Substitutions in a minibinder against a DUF402 protein

The target is a DUF402 domain-containing protein from Acidobacteriota: MFNPLPSPLIVRACKFDGSLHRSWRAELVRQDSSLLVLDAMFEAEVNHQLMGTIARGTVSLEYYWLDRWYNIFRFINPDGELRNYYCNVNMPPTLDGEVLSYIDLDIDVLVEPDFSYKVLDQDEFEENAERYNYPEHVRRNARQAVTELIELIEDRKFPFND

The starting design is a minibinder of 83 residues: QTVTTNISLPEMDGVLYEVTVKEDEDGDEKEYEVFLYDENGNPVGEATEDQIEYILSEMNIDPDDYDSIQDALEELYKNMTPI

Predicted complex (target, then binder):
Amino acid sequence: MFNPLPSPLIVRACKFDGSLHRSWRAELVRQDSSLLVLDAMFEAEVNHQLMGTIARGTVSLEYYWLDRWYNIFRFINPDGELRNYYCNVNMPPTLDGEVLSYIDLDIDVLVEPDFSYKVLDQDEFEENAERYNYPEHVRRNARQAVTELIELIEDRKFPFND
Amino acid sequence: QTVTTNISLPEMDGVLYEVTVKEDEDGDEKEYEVFLYDENGNPVGEATEDQIEYILSEMNIDPDDYDSIQDALEELYKNMTPI
């Protein structure tokens, strides 16, 4: 077995204009071809309009693909129970050294433990596409990402199957 | 009370920063402090005002949009979680 170095990664979530919006520390726990799985934690309580209070100590197990237009966060309560999934539509991320960066494209998919789901902020995406004049390929891939996420959820495919 | 989060800034070559919030006994007043760590995780010290301004700029937080640097640091702190 290789002895992995301590490898904290920094995640940088950016807006379409390249400006940094959110950033947090995580650890790379699995890497398979284009897939990166990061282990992060809510180090502070968050009050979210739709998800409610996310407790300090909630685990964020984050699935990123270097060639896909979405990522998937699996939130696990401090007691070890599944809280929910939160999927972001994004441009494919880049890994540069110990920094993983992606451009968020507004659309999110919230998935409950019973795998019911809700697609969020599609109207915000359409507004920003006009405001920032998203290239046609960005618009096409973002919409396709939503379709692909829904198929994964409904068919219980990885990472929604465990 | 101290709540801690970290971020690495590439232009500060292996330097991490941690935002710490300190509340008084009643929880009425908050003070945010920024501490730096080197690439090996060793404490470097408290960030200077110039370093804080650089960090805020990198997070797209303009301190001129806030009543105080403390309010700007509160915004920084809020943006250091996955959601």
């Amino acid at each position: 077995m290789f002895n992995p170095l301590p490898s904290p990664l920094i995640v940088r979530a950016c807006k379409f204009d390249g400006s940094l919006h959110r950033s947090w520390r995580a650890e790379l726990v699995r890497q398979d071809s284009s897939l990166l799985v990061l282990d992060a934690m809510f180090e502070a309580e968050v009050n979210h309009q739709l998800m409610g209070t996310i407790a300090r100590g909630t685990v964020s197990l984050e699935y990123y693909w270097l060639d896909r237009w979405y990522n998937i966060f699996r939130f696990i309560n401090p007691d070890g129970e599944l809280r929910n999934y939160y999927c972001n539509v994004n441009m494919p991320p880049t890994l540069d050294g110990e920094v993983l960066s992606y451009i968020d494209l507004d659309i999110d998919v919230l998935v409950e433990p019973d795998f019911s789901y809700k697609v969020l902020d599609q109207d915000e995406f359409e507004e920003n596409a006009e405001r920032y004049n998203y290239p046609e390929h960005v618009r096409r891939n973002a919409r396709q990402a939503v379709t692909e996420l829904i198929e994964l959820i409904e068919d219980r495919k990885f990472p929604f199957n465990d | 009370q101290t709540v801690t989060t970290n971020i690495s800034l590439p232009e500060m070559d292996g330097v991490l920063y941690e935002v710490t919030v300190k509340e008084d006994e009643d929880g009425d007043e908050k003070e945010y402090e920024v501490f730096l760590y080197d690439e090996n995780g060793n404490p470097v010290g408290e960030a200077t005002e110039d370093q804080i301004e650089y960090i805020l700029s990198e997070m797209n937080i303009d301190p001129d949009d806030y009543d105080s640097i403390q309010d700007a640091l509160e915004e920084l702190y809020k943006n250091m979680t996955p959601i």

The site spans several target strands and their neighbouring loops. The binder's tail, T81, P82 and I83, lies against a largely aromatic patch that includes target W24, F42, F73, F75 and Y86, and it hydrogen-bonds to target R22. The binder's first helix sets M59 against target L20, R22 and S23, while its second helix contributes Y77, K78 and N79.

All structures here are computed, and the binding verdicts come from those modelled interfaces, not from measurement. Each candidate is made from the best design so far and compared with it.

Problem: Is the binder predicted to be worse after K78W than the starting design is?

Solution: Yes, it is predicted to bind worse. Binder K78, in the second helix, hydrogen-bonds to target R22 through its backbone, and tryptophan does the same. The large ring gains no contact, while binder P82 loses its contact with target F73, which may account for the decline. The starting design stays.

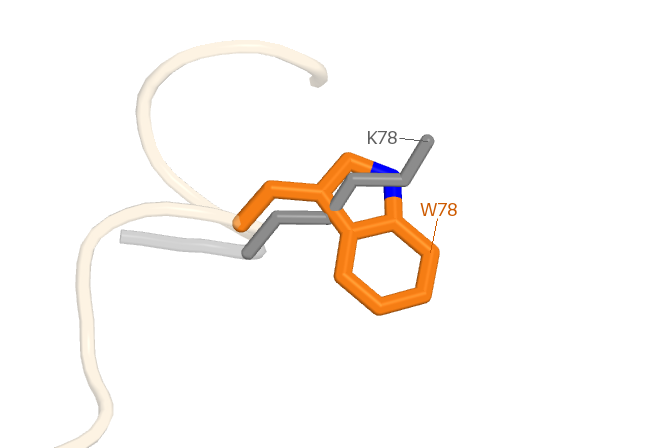
K78W is shown with the old side chain in gray and the new in orange; target residues, blue in close-ups, are too distant to appear here. Each close-up shows one of several predicted models, with close polar atoms joined by dashes; the text counts only contacts that most of the models share.

Problem: Suppose E58D is introduced into the binder. What happens to its binding?

Solution: It is expected to improve. In the first helix, binder E58 only grazes target R12 and L20. Aspartate forms a salt bridge with that arginine, and binder N60 gains a hydrogen bond to the backbone of target L20. The charge is unchanged, so the shorter side chain probably places it better. E58D is carried forward.

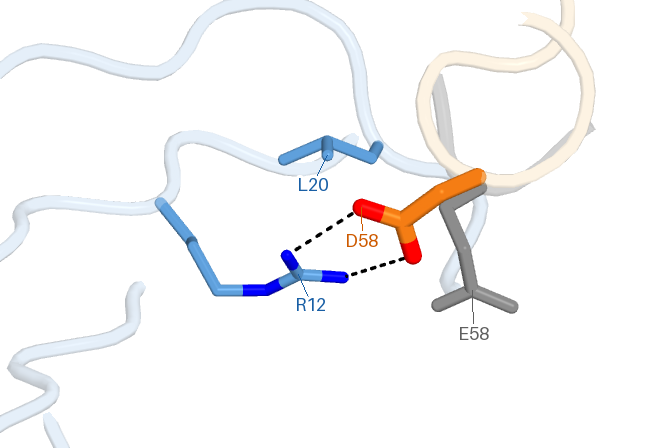
E58D is shown with target R12 and L20.

Problem: Is binding to the target preserved in the candidate with T5W and N79W?

Solution: No, predicted binding is greatly reduced. Beforehand, T5 in the binder's first strand touches target I10, and binder N79 shares a backbone hydrogen bond with target S23. With both tryptophans present, the binder cannot be placed reliably. Crowding is a plausible cause, but neither substitution can be blamed alone, and both are dropped.

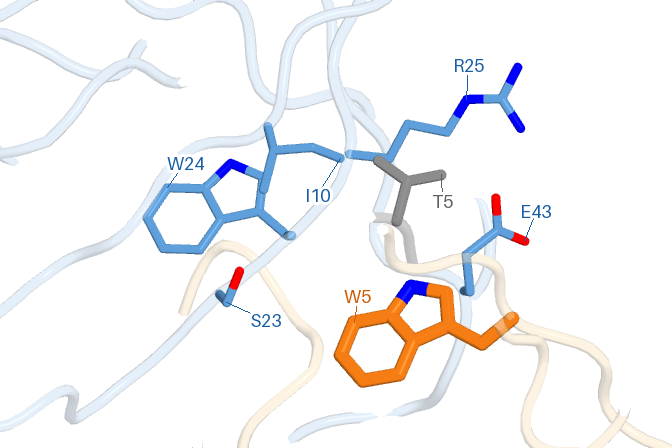
T5W is shown with the candidate laid onto the earlier pose, beside target I10, S23, W24, R25 and E43.

Problem: Assume N79R is introduced. Is binding to the target predicted to drop?

Solution: No, it is predicted to rise. Arginine keeps the backbone bond from the second helix to target S23, and its longer side chain reaches target H21. That gain appears to outweigh the loss of contacts from binder T5, M59 and N60 to target I10, S23 and L20, respectively. N79R joins E58D in the best design so far.

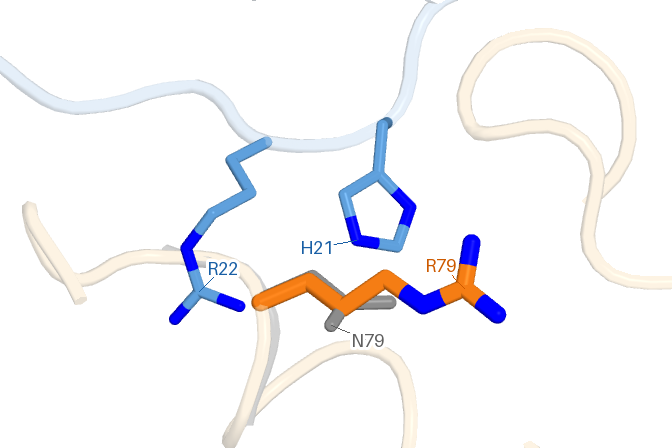
N79R is shown with target H21 and R22.

Problem: What is the binding outcome of T81S?

Solution: No meaningful shift is predicted. In the binder's tail, serine retains the backbone bond to target R22 and the contact with target F42. It gives up threonine's other hydrogen bond to that arginine and its contact with target V46, which suggests that these add little. T81 stays.

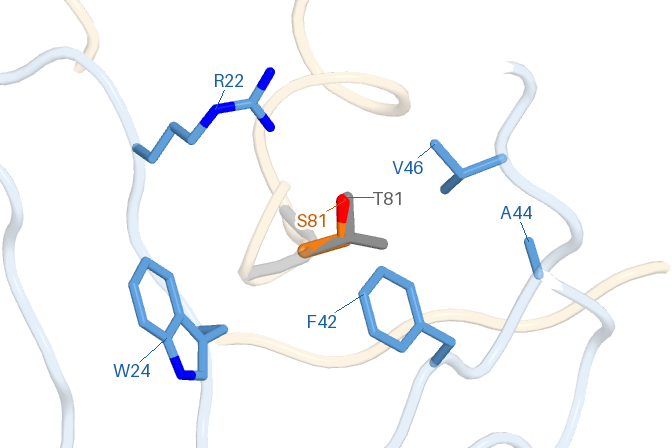
T81S is shown with target R22, W24, F42, A44 and V46.

Problem: Is the binder predicted to be worse after Y77F than the best design so far is?

Solution: No, it is predicted to bind about the same. Either ring in the second helix rests against target A44, so the tyrosine hydroxyl seems unnecessary for this small nonpolar contact. With nothing gained, Y77 stays.

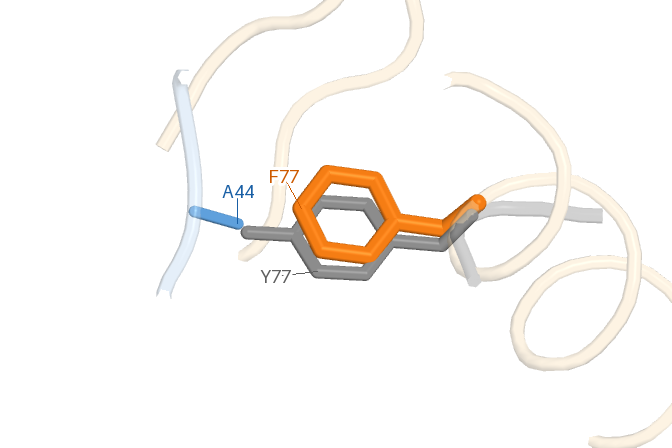
Y77F is shown with target A44.

Problem: Suppose R79M is introduced into the binder. What happens to its binding?

Solution: It is expected to weaken sharply. Methionine keeps both the contact with target H21 and the backbone bond to target S23, so the local contacts do not explain the drop. Elsewhere, target R22 loses its contact with binder M59 and its bond to the backbone of binder T81. A polar side chain such as arginine or asparagine may support that arrangement better. R79 is kept.

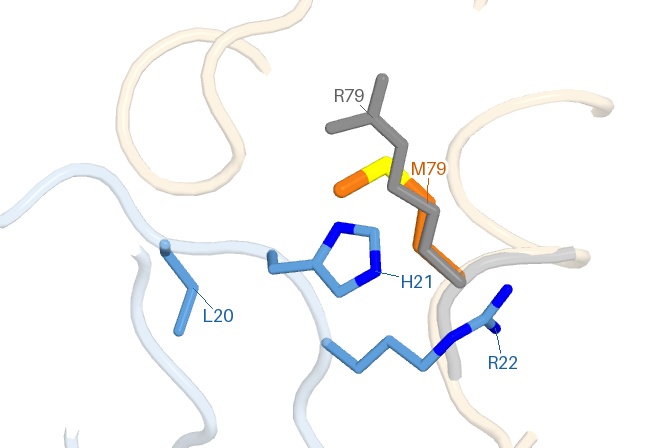
R79M is shown with target L20, H21 and R22.

Problem: Is binding to the target preserved in the candidate with N6S and L16Y?

Solution: It is predicted to be preserved and improved. Binder N6 and L16, in the first and second strands, have no lasting contact with the target. Now S6 meets target I10 and Y16 lies against target F2. Binder T4 and E18 also reach that phenylalanine, and the T4 backbone bonds to target E43. The binder's sheet seems to gain a firmer hold, though the credit cannot be divided from this candidate alone. Both substitutions are carried forward.

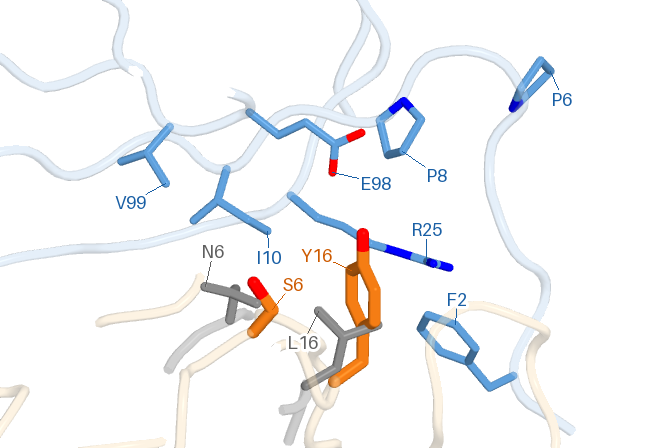
L16Y and N6S are shown with target residues including F2, P8, I10, R25 and E98.

Problem: Assume D58S is introduced. Is binding to the target predicted to drop?

Solution: Yes, it is predicted to drop steeply. Small, neutral serine cannot keep the first helix's salt bridge to target R12 and only brushes target L20. Farther away, binder T4 parts from target F2 and R25, and binder E18 from target F2. The charge pair probably helps steady the wider interface. D58 stays.

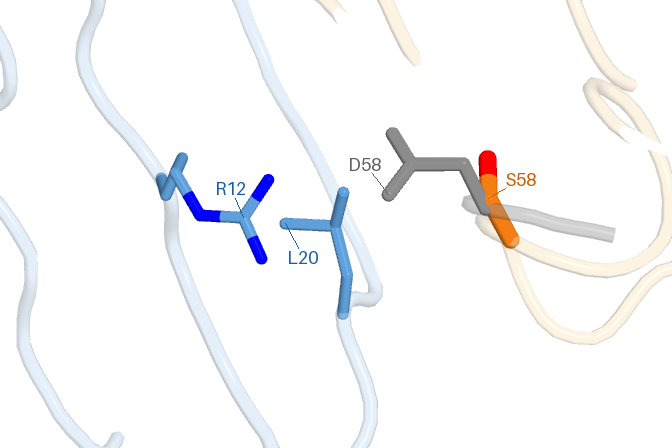
D58S is shown with target R12 and L20.

Problem: What is the binding outcome of Y16K?

Solution: A large reduction is predicted. Tyrosine in the second strand lies against target F2, whereas lysine finds no stable partner and the binder shifts. Binder T4 and E18 also leave target F2, and the T4 backbone bond to target E43 disappears. A flexible, charged chain seems a poor replacement for a ring here. Y16 stays.

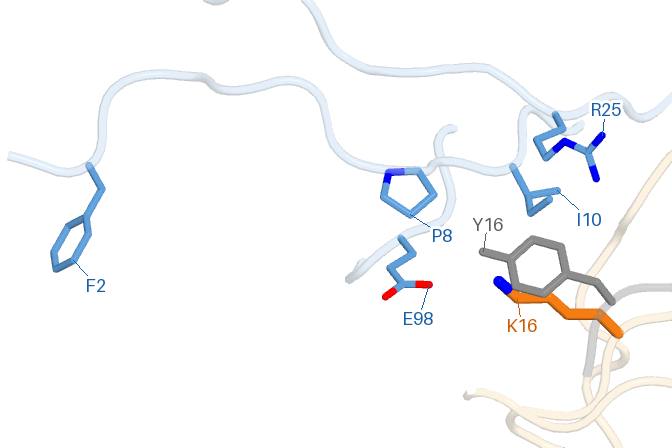
Y16K is shown with target F2, P8, I10, R25 and E98.

Problem: Is the binder predicted to be worse after D58W than the best design so far is?

Solution: Yes, it is predicted to bind far worse. Tryptophan presses against target R12 and L20 but cannot form the salt bridge. The binder moves, and although its M59 regains target S23, its V3 loses target E43 and its T4 loses target F2 and R25. Taken with glutamate and serine, this suggests that position 58 needs a well-placed negative charge, which bulk cannot replace. D58 is kept.

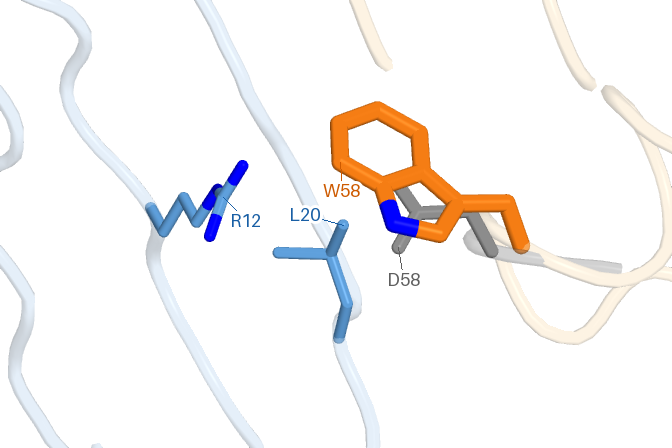
D58W is shown with target R12 and L20.

Problem: Suppose T4D is introduced into the binder. What happens to its binding?

Solution: It is expected to weaken. T4, in the binder's first strand, touches target F2 and R25 and hydrogen-bonds to target E43. Aspartate hardly reaches that glutamate, and binder Y16, E18 and Y37 all lose target F2. Exchanging a hydroxyl for a negative charge beside an acidic residue plausibly pushes the strand away. T4 stays.

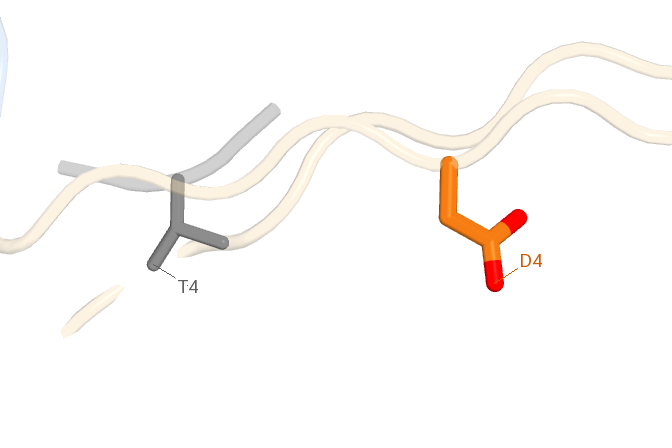
T4D is shown with the old binder laid onto the new pose and no target residue near enough to draw.

Problem: Is binding to the target preserved in the T81N candidate?

Solution: No, predicted binding is greatly reduced. Asparagine in the tail keeps the backbone bond to target R22 and the contacts with target F42 and V46, but trades the other bond to that arginine for one to the backbone of target E43. Meanwhile, binder T4 loses target R25 and its backbone bond to target E43, and binder E18 loses target F2. Serine gives up the same arginine bond at no evident cost, so disturbance of the sheet's contacts is the likelier cause. T81 is kept.

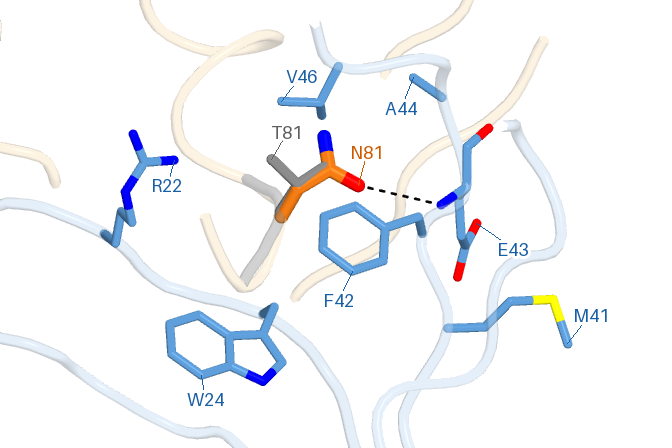
T81N is shown with target residues including R22, F42, E43 and V46.

Problem: Assume M59W is introduced. Is binding to the target predicted to drop?

Solution: Yes, it is predicted to drop a long way. Methionine in the first helix rests on target L20 and R22, and tryptophan adds target H21 and S23. Binder D58 also gains a backbone bond to target L20, and binder I83 reaches target I54. However, binder T4 loses target F2 and R25 and its backbone bond to target E43. The bulky ring seems to win local contacts at the expense of the first strand. M59 stays.

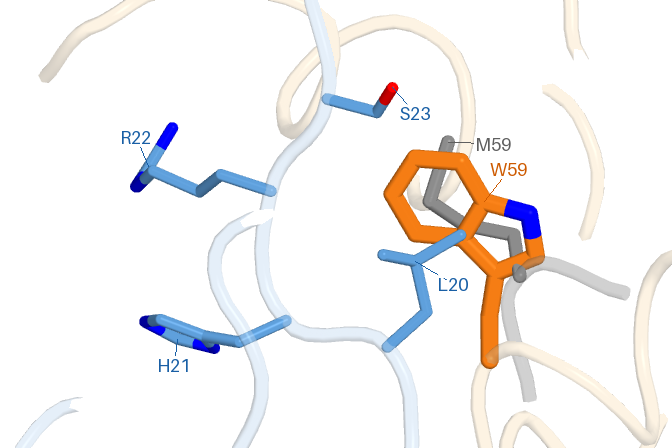
M59W is shown with target L20, H21, R22 and S23.

Problem: What is the binding outcome of Y16F?

Solution: A reduction is predicted. Without its hydroxyl, the second-strand ring settles against target I10 instead of target F2. Binder T4 and E18 lose target F2 as well, and the T4 backbone bond to target E43 breaks. The hydroxyl may help orient the ring, although no hydrogen bond to the target accounts for this. Y16 is kept.

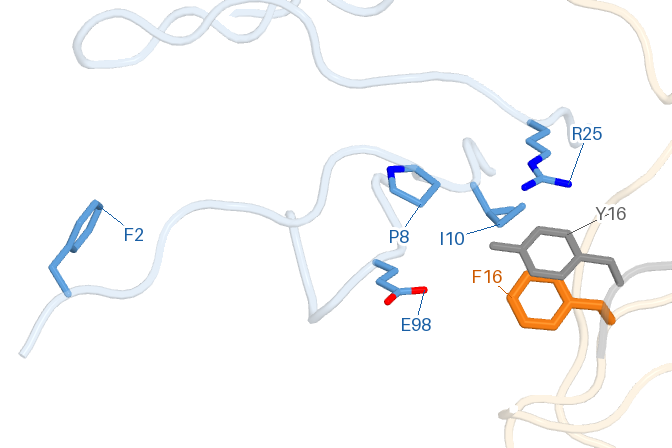
Y16F is shown with target F2, P8, I10, R25 and E98.

Problem: Is the binder predicted to be worse after E18D than the best design so far is?

Solution: Yes, it is predicted to bind worse. E18, in the binder's second strand, touches target F2, while aspartate makes no lasting contact. Binder Y16 moves from target F2 to target I10, and binder T4 loses both target F2 and its backbone bond to target E43. Glutamate's extra methylene probably supplies the reach needed to help hold the target's ring. E18 stays.

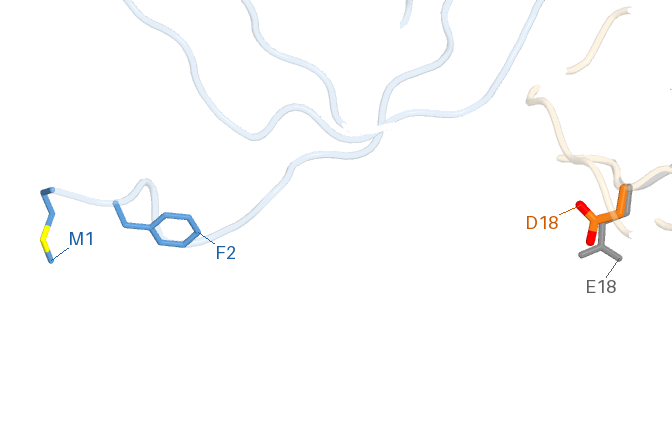
E18D is shown with target M1 and F2.

The best design overall carries N6S, L16Y, E58D and N79R: QTVTTSISLPEMDGVYYEVTVKEDEDGDEKEYEVFLYDENGNPVGEATEDQIEYILSDMNIDPDDYDSIQDALEELYKRMTPI

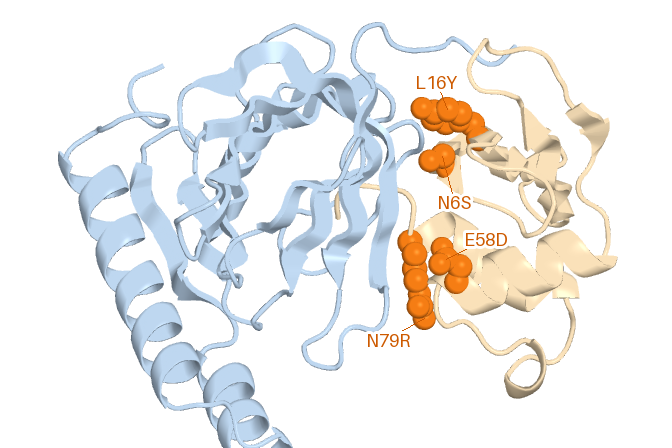
The final complex is shown with the target in pale blue, the binder in pale orange and the side chains that differ from the start as orange spheres.

This design is predicted to bind far better than the starting one, and its interface is modelled with confidence. Its tail keeps P82 and I83 on the target's aromatic patch, although no candidate tests alternatives at either position.

On the binder's helices and tail, the predictions favor aspartate at 58 to pair with target R12, methionine over tryptophan at 59 against target L20 and R22, and arginine at 79 beside target H21. Position 81 suits a small hydroxyl side chain, either threonine or serine, and position 77 accepts tyrosine or phenylalanine.

On the binder's sheet, they favor a cluster around target F2, made of threonine at 4, which also bonds to target E43, tyrosine at 16 and glutamate at 18, alongside Y37. Serine at 6 touches target I10, but its separate contribution is unknown.

The predictions disfavor removing the charge at binder position 58, placing aspartate at 4 or 18, lysine or phenylalanine at 16, methionine at 79 or asparagine at 81. Every candidate that adds tryptophan also fares worse. Above all, they favor keeping the sheet, helices and tail engaged together, since extra contacts in one place can come with costlier losses in another.